Designing a minibinder for the EcoEI R protein C-terminal domain-containing protein

The target is an EcoEI R protein C-terminal domain-containing protein, possibly just one domain of it. Its binding site is a loop rich in aromatic residues and prolines, flanked by helices.

Target sequence: MIEQSPESLSDIEVLDILQSMKKDKLDTEANEIIRNGGKAGRQEAHKQALVALNTSFEDKFVEAVTLALGLNSGQAKKIRYKKDRIRILKARGIDYLAIDGAETAQVLAQVAQAIGREDATVTHDLHNIFPFWKEGWPMVQFDNAYKILAEDITIHYQATLDTLLAQLGGN

Starting binder: QRQEVEVTIRRERDPKGRRRVVVKLTLRLFDDDGNLLEEVERYFVFDEDGNVRPAPDEFGGEPVPLTPFFRRFFRMQVENQ

The two are predicted to dock like this:
């Protein structure tokens, strides 16, 4: 009789952890930032909250996928990037682009990058993503962008976990 | 540079008598001294069935492709007024 190794997780333990992760909130830090900004700091707070939301999502995504698919540290690092994410998940039978809200993850990452690296200027990839964003213009309406993206990235997170759970449950 | 967004919402009937909501976004770009550098308009129609579409052919303004995020934004604007 072979019991599971004390230094490794069984399939049952992995499933339990993934189920627990469905209860995790992506927006805890982002909501605190928004609350602290008040009315006068509303737009700046939502700008910062978008960055925090992306970081929270990516960290949870990497944690869940690494656990579910047994990724090594190199692979875990790579799935933060779209092309590597698609390739690595496909190698394990998961069509990432078919997961509900996969496009939201890309948009949120591009928003965080534009805020952090492009002085919150609308990039080519963000042109017309919202009807109030035009390439080359300053990003605006961060509160409306946040409301939409926060709801949609939560949907994507749940759909991702459901896909991983179905994969591990043997279909 | 600084941008302002103005949302104008008008409830009306189309030429066939059906109710619709016309939404105009006016995007204004200003320099640091407050001078208007550029202004563009974008028109959208929210029909009685809940569908949203850009409407540059009917009302003018800049053409804009429909994206998955437009419907949620316009519902927020229409429901707040």
């Amino acid at each position: 009789m072979i019991e599971q190794s004390p230094e490794s997780l069984s399939d049952i333990e992995v499933l339990d952890i993934l189920q627990s992760m469905k209860k995790d909130k992506l927006d805890t830090e982002a909501n605190e930032i928004i609350r602290n900004g008040g009315k006068a700091g509303r737009q700046e707070a939502h700008k910062q909250a978008l960055v925090a939301l992306n970081t929270s999502f990516e960290d949870k995504f990497v944690e869940a996928v690494t656990l579910a698919l047994g990724l090594n540290s190199g692979q875990a690092k790579k799935i933060r990037y779209k092309k590597d994410r698609i390739r690595i998940l496909k190698a394990r039978g998961i069509d990432y682009l078919a997961i509900d809200g996969a496009e939201t993850a890309q948009v949120l990452a591009q928003v965080a990058q534009a805020i952090g690296r492009e002085d919150a200027t609308v990039t080519h990839d963000l042109h017309n993503i919202f009807p109030f964003w035009k390439e080359g213009w300053p990003m605006v309406q961060f509160d409306n962008a946040y409301k939409i993206l926060a709801e949609d990235i939560t949907i994507h997170y749940q759909a991702t976990l459901d896909t991983l759970l179905a994969q591990l449950g043997g279909n | 540079q600084r941008q302002e967004v103005e949302v104008t919402i008008r409830r009306e009937r189309d030429p066939k008598g059906r109710r619709r909501v016309v939404v105009k976004l006016t995007l204004r770009l200003f320099d640091d001294d407050g001078n208007l550098l550029e202004e563009v308009e974008r028109y959208f129609v929210f029909d009685e069935d809940g569908n949203v579409r850009p409407a540059p052919d009917e009302f003018g303004g800049e053409p804009v492709p429909l994206t998955p995020f437009f419907r949620r934004f316009f519902r927020m604007q229409v429901e707040n007024q």

The target loop runs from His127 to Gln141, and the 81-residue binder meets the site with strands, a loop and a helix. Residues numbered above 100 here are the target's, and all others are the binder's. Every structure and outcome below is a computational prediction, not a measurement. Each round edits the best design so far, called the reference, and is compared with it.

1. Problem: What does p.Leu29Asp do in the binder's second strand? Solution: It is computed to be strongly unfavorable. Leu29 rests against target Trp137 and Pro138, whereas aspartate reaches only Trp137, and binder Gln3 loses its hydrogen bond to the Phe132 backbone. A charge is probably costly on this nonpolar patch. Leucine stays.

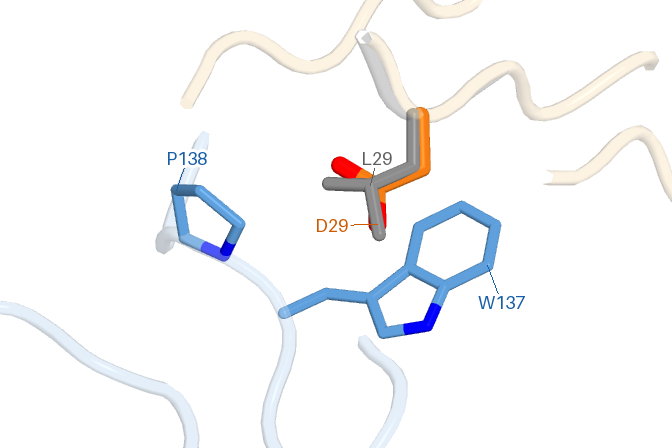
The edit p.Leu29Asp beside target Trp137 and Pro138, with the old side chain gray, the new one orange and target residues blue. In every panel, a dashed line is a polar contact in that particular model; the description keeps to bonds found in a majority of the models.

2. Problem: How does the binder's loop respond to p.Val64Tyr? Solution: Predicted binding is about unchanged. Valine touches target Asn128; tyrosine also reaches Phe130 and Pro131 and hydrogen-bonds to the backbone of Asn128 and Ile129. Binder Phe70 meanwhile loses Phe130, so gains and losses may cancel. The reference keeps valine.

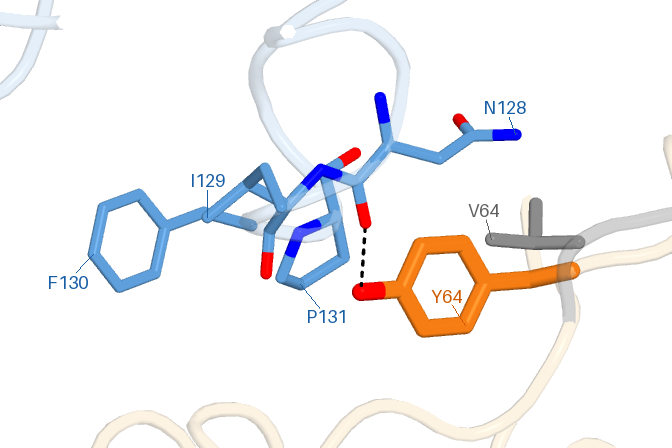
The edit p.Val64Tyr with target Asn128, Ile129, Phe130 and Pro131.

3. Problem: What follows from p.Gln3Ala in the first strand? Solution: The variant is a better predicted binder and becomes the reference. Glutamine hydrogen-bonds to the target's Phe132 backbone and touches Trp137, Pro138 and Val140, while alanine retains only Pro138. Lost contacts alone cannot explain the gain; perhaps burying a polar amide here costs more than its hydrogen bond repays.

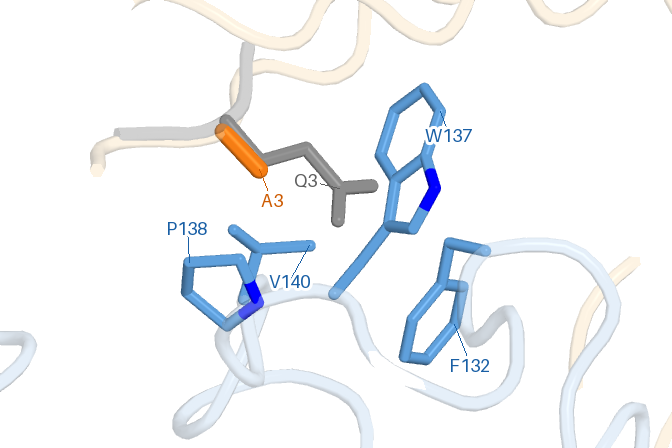
The edit p.Gln3Ala near target Phe132, Trp137, Pro138 and Val140.

4. Problem: Does the hydroxyl added by p.Phe73Tyr matter in the binder's helix? Solution: The edit is computed to be neutral. Either ring lies against target Pro131, Phe132 and Asn144. Tyrosine adds a hydrogen bond to Gln141, which may only compensate for taking the hydroxyl out of water. Phenylalanine remains.

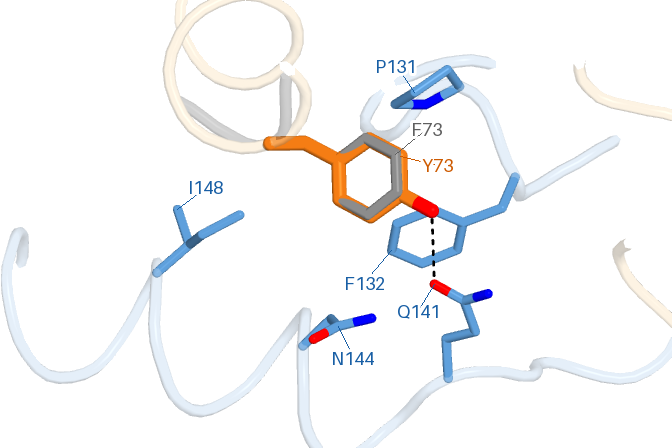
The edit p.Phe73Tyr among target Pro131, Phe132, Gln141 and Asn144.

5. Problem: What about p.Pro65Leu in the binder's loop? Solution: It gives a poorer predicted binder and is dropped. Proline only grazes target Asn128, and leucine finds no lasting contact, although binder Thr67 now leans on Ile129. These small shifts leave the decline unexplained.

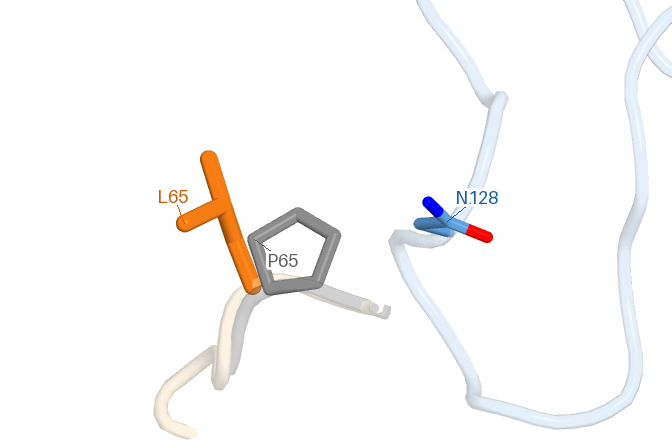
The edit p.Pro65Leu near target Asn128.

6. Problem: How does p.Arg72Thr fare in the helix? Solution: Computed binding holds level, and arginine is retained. Threonine keeps the contact with target Ile148 but gives up the salt bridges to Glu151 and Asp152. Those charge pairs seem to add little overall, as is common where water competes for them.

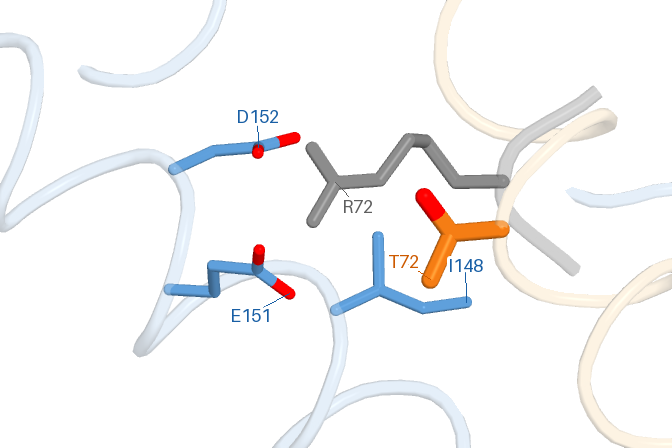
The edit p.Arg72Thr with target Ile148, Glu151 and Asp152.

7. Problem: What happens when p.Pro65Ser puts a small polar residue in the loop? Solution: The edit is computed to be unfavorable, so proline stays. Its faint touch on target Asn128 gives way to no stable contact, while binder Leu25 gains Phe132. Again, the contacts offer no clear cause.

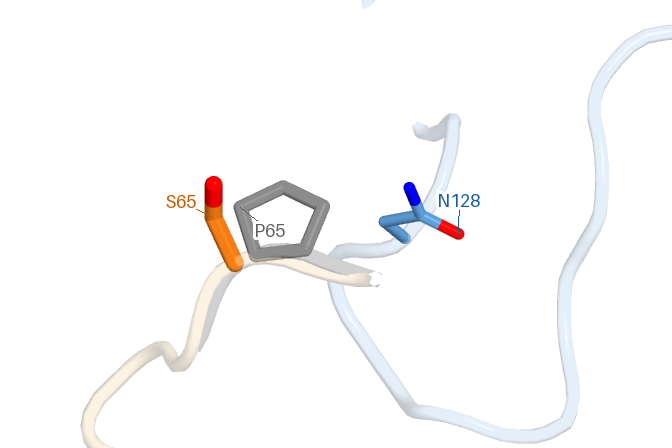
The edit p.Pro65Ser near target Asn128.

8. Problem: And p.Pro65His at the same position? Solution: This is an equivalent predicted binder, and the reference stands. Histidine also has no persistent target contact, and binder Val5 loses Val140. Since histidine is tolerated where leucine and serine are not, a simple need for proline's rigidity cannot explain this position.

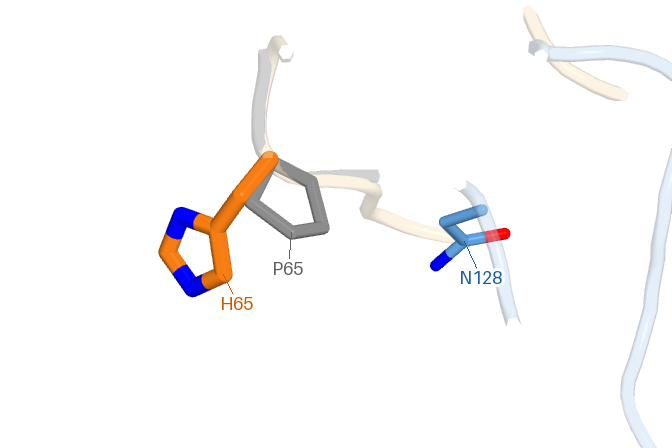
The edit p.Pro65His near target Asn128.

9. Problem: What is the effect of p.Leu27Arg in the second strand? Solution: A far poorer predicted binder results, and leucine is kept. Both side chains touch target Phe132 and Trp137, so the difference probably lies in chemistry. Leucine suits these aromatic neighbors, whereas arginine brings a charge that is expensive to shield from water.

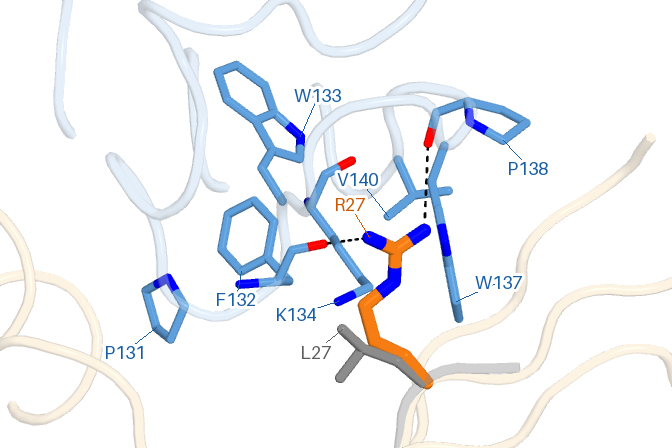
The edit p.Leu27Arg beside the target loop, including Phe132, Lys134 and Trp137.

10. Problem: Where does p.Phe70Ser in the helix lead? Solution: It is computed to be favorable and is carried forward. Phenylalanine in the reference touches target Asn128, Phe130 and Pro131; serine touches only Pro131. Elsewhere, binder Leu25 gains Phe132, Thr67 gains packing with Ile129 and Phe69 gains Glu103, while Val5 loses Val140 and Met76 loses Asn144. Removing the ring may let its neighbors settle more comfortably.

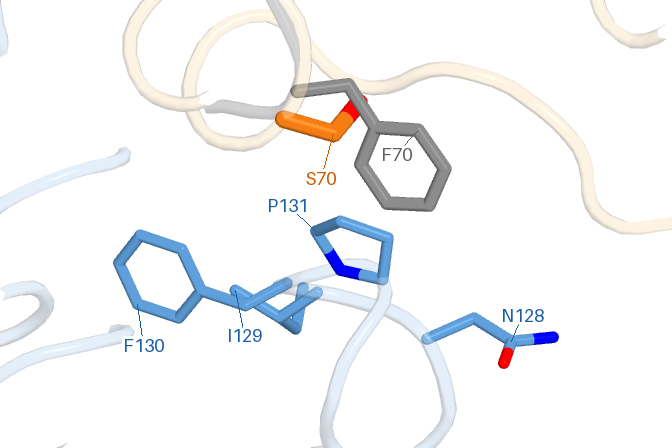
The edit p.Phe70Ser with target Asn128, Ile129, Phe130 and Pro131.

11. Problem: One helical turn along, what does p.Phe74Leu do? Solution: It yields a better predicted binder, the new reference. Leucine preserves the ring's contact with target Pro131, and binder Val5 regains Val140. A smaller nonpolar side chain plausibly fits this spot more easily.

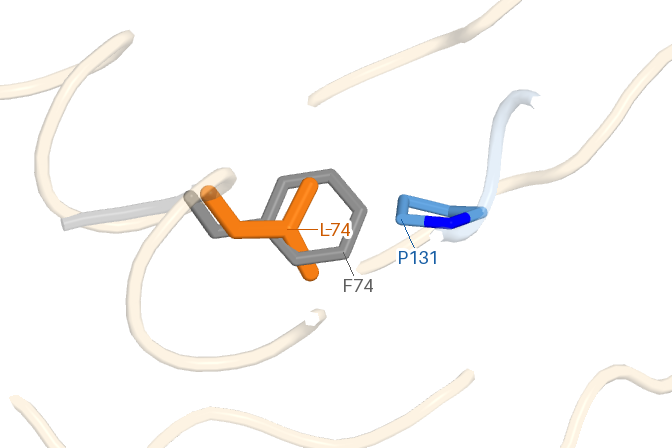
The edit p.Phe74Leu beside target Pro131.

12. Problem: Does p.Arg28Tyr in the second strand make a difference? Solution: The computed effect is negligible, so arginine remains. Either residue only brushes target Trp137. Neighboring side chains in a strand point opposite ways, which may explain why this position is more tolerant than 27 and 29.

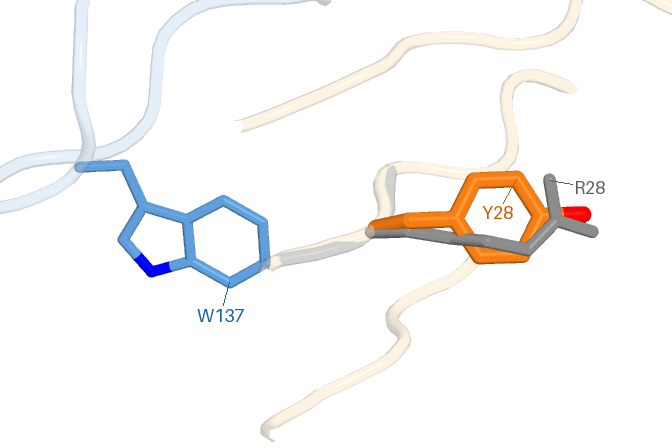
The edit p.Arg28Tyr near target Trp137.

13. Problem: With Leu74 in place, how does p.Ser70Phe fare? Solution: It is computed to be unfavorable, and serine stays. The ring extends serine's Pro131 contact to target Asn128, Ile129 and Phe130, but binder Val5 loses Val140, Leu25 loses Phe132 and Val64 loses Asn128. As round 10 suggests, bulk here seems to compromise the fit elsewhere.

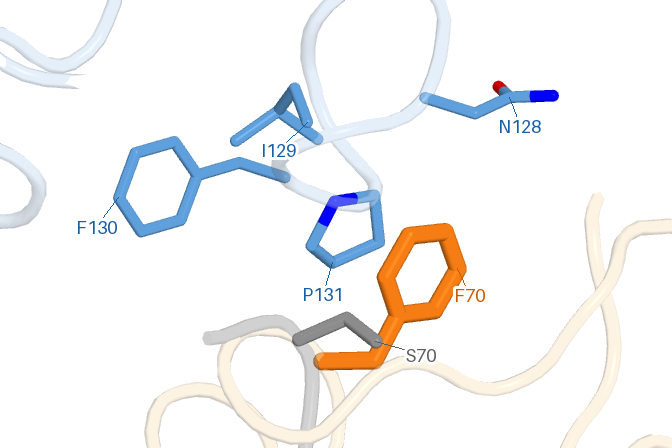
The edit p.Ser70Phe with target Asn128, Ile129, Phe130 and Pro131.

14. Problem: What comes of p.Arg2Met in the first strand? Solution: The variant is a comparable predicted binder and is not adopted. Both side chains merely skim target Pro138, and binder Val5 loses Val140. This position is probably too peripheral for its charge to matter much.

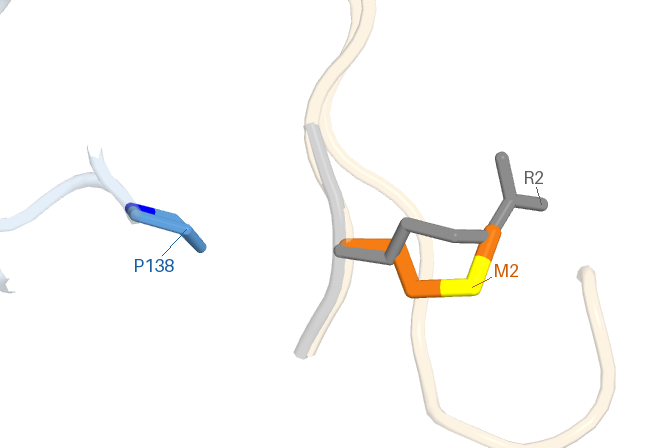
The edit p.Arg2Met near target Pro138.

15. Problem: How does the helix take p.Met76Leu? Solution: Predicted binding is much the same, and methionine is kept. Each lies against target Lys147 and Ile148, suggesting that either medium-sized nonpolar side chain serves.

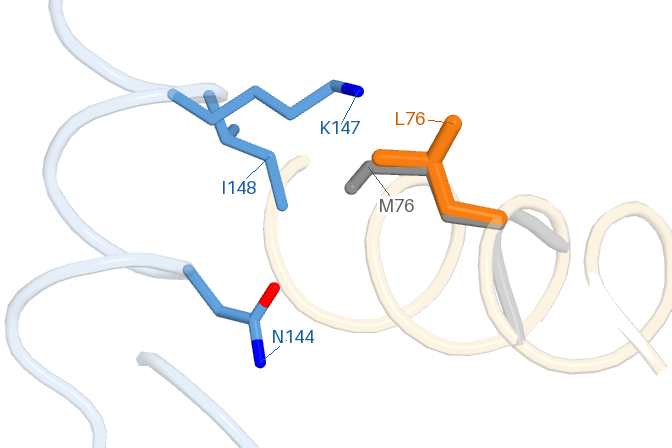
The edit p.Met76Leu with target Asn144, Lys147 and Ile148.

16. Problem: What does p.Phe69Tyr change in the helix? Solution: It is computed to be neutral, leaving phenylalanine in place. Both rings contact target Thr104, Val107, Ile129, Phe130 and Leu149. Tyrosine trades Glu103 for Ile148 and hydrogen-bonds to the side chain and backbone of Thr104. The cost of burying its hydroxyl may offset those bonds.

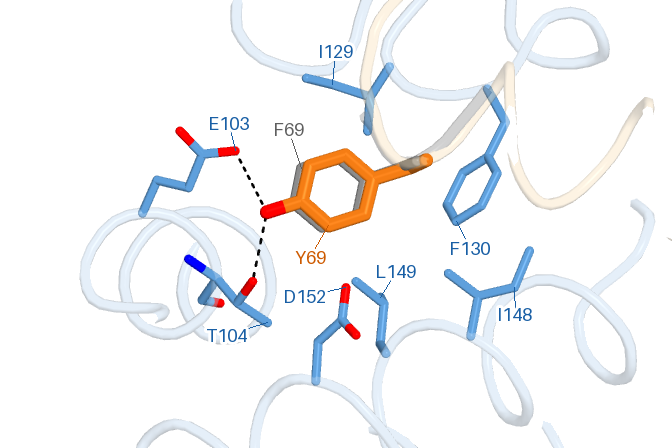
The edit p.Phe69Tyr among target Glu103, Thr104, Ile129, Phe130, Ile148 and Leu149.

The best design carries p.Gln3Ala/p.Phe70Ser/p.Phe74Leu. It is a far better predicted binder than the start, and its interface is modelled with confidence.

Final binder: QRAEVEVTIRRERDPKGRRRVVVKLTLRLFDDDGNLLEEVERYFVFDEDGNVRPAPDEFGGEPVPLTPFSRRFLRMQVENQ

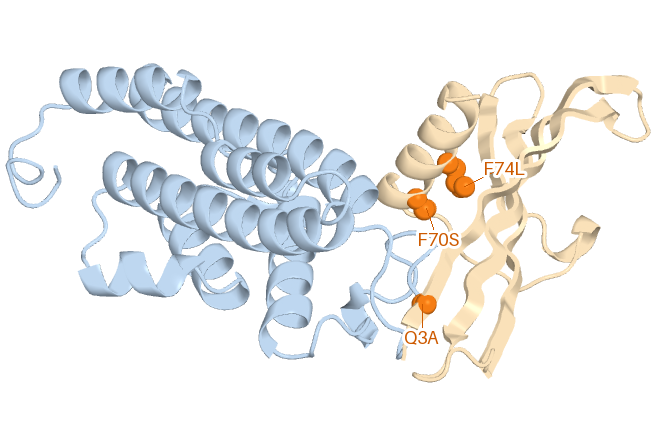
The final complex, with the target pale blue, the binder pale orange and side chains that differ from the start as orange spheres.

What, then, does this target want? The predictions favor nonpolar cover for its Pro131, Phe132, Trp137 and Pro138. Binder Leu27 and Leu29 are the clearest cases, with Val5, Leu25, Phe44 and Phe73 sharing that surface, while an aromatic ring at 69 sits between the target's loop and helices. Binder Arg42 and Thr67 supply hydrogen bonds and Glu62 pairs with target Lys134, although no round tests their worth.

The predictions also favor modest size: alanine at 3, serine at 70 and leucine at 74. They argue against aspartate at 29, arginine at 27, phenylalanine at 70, and leucine or serine in place of Pro65. Extra hydrogen bonds from tyrosine at 64, 69 or 73 bring no computed gain, so a comfortable nonpolar fit appears to matter more than added contacts.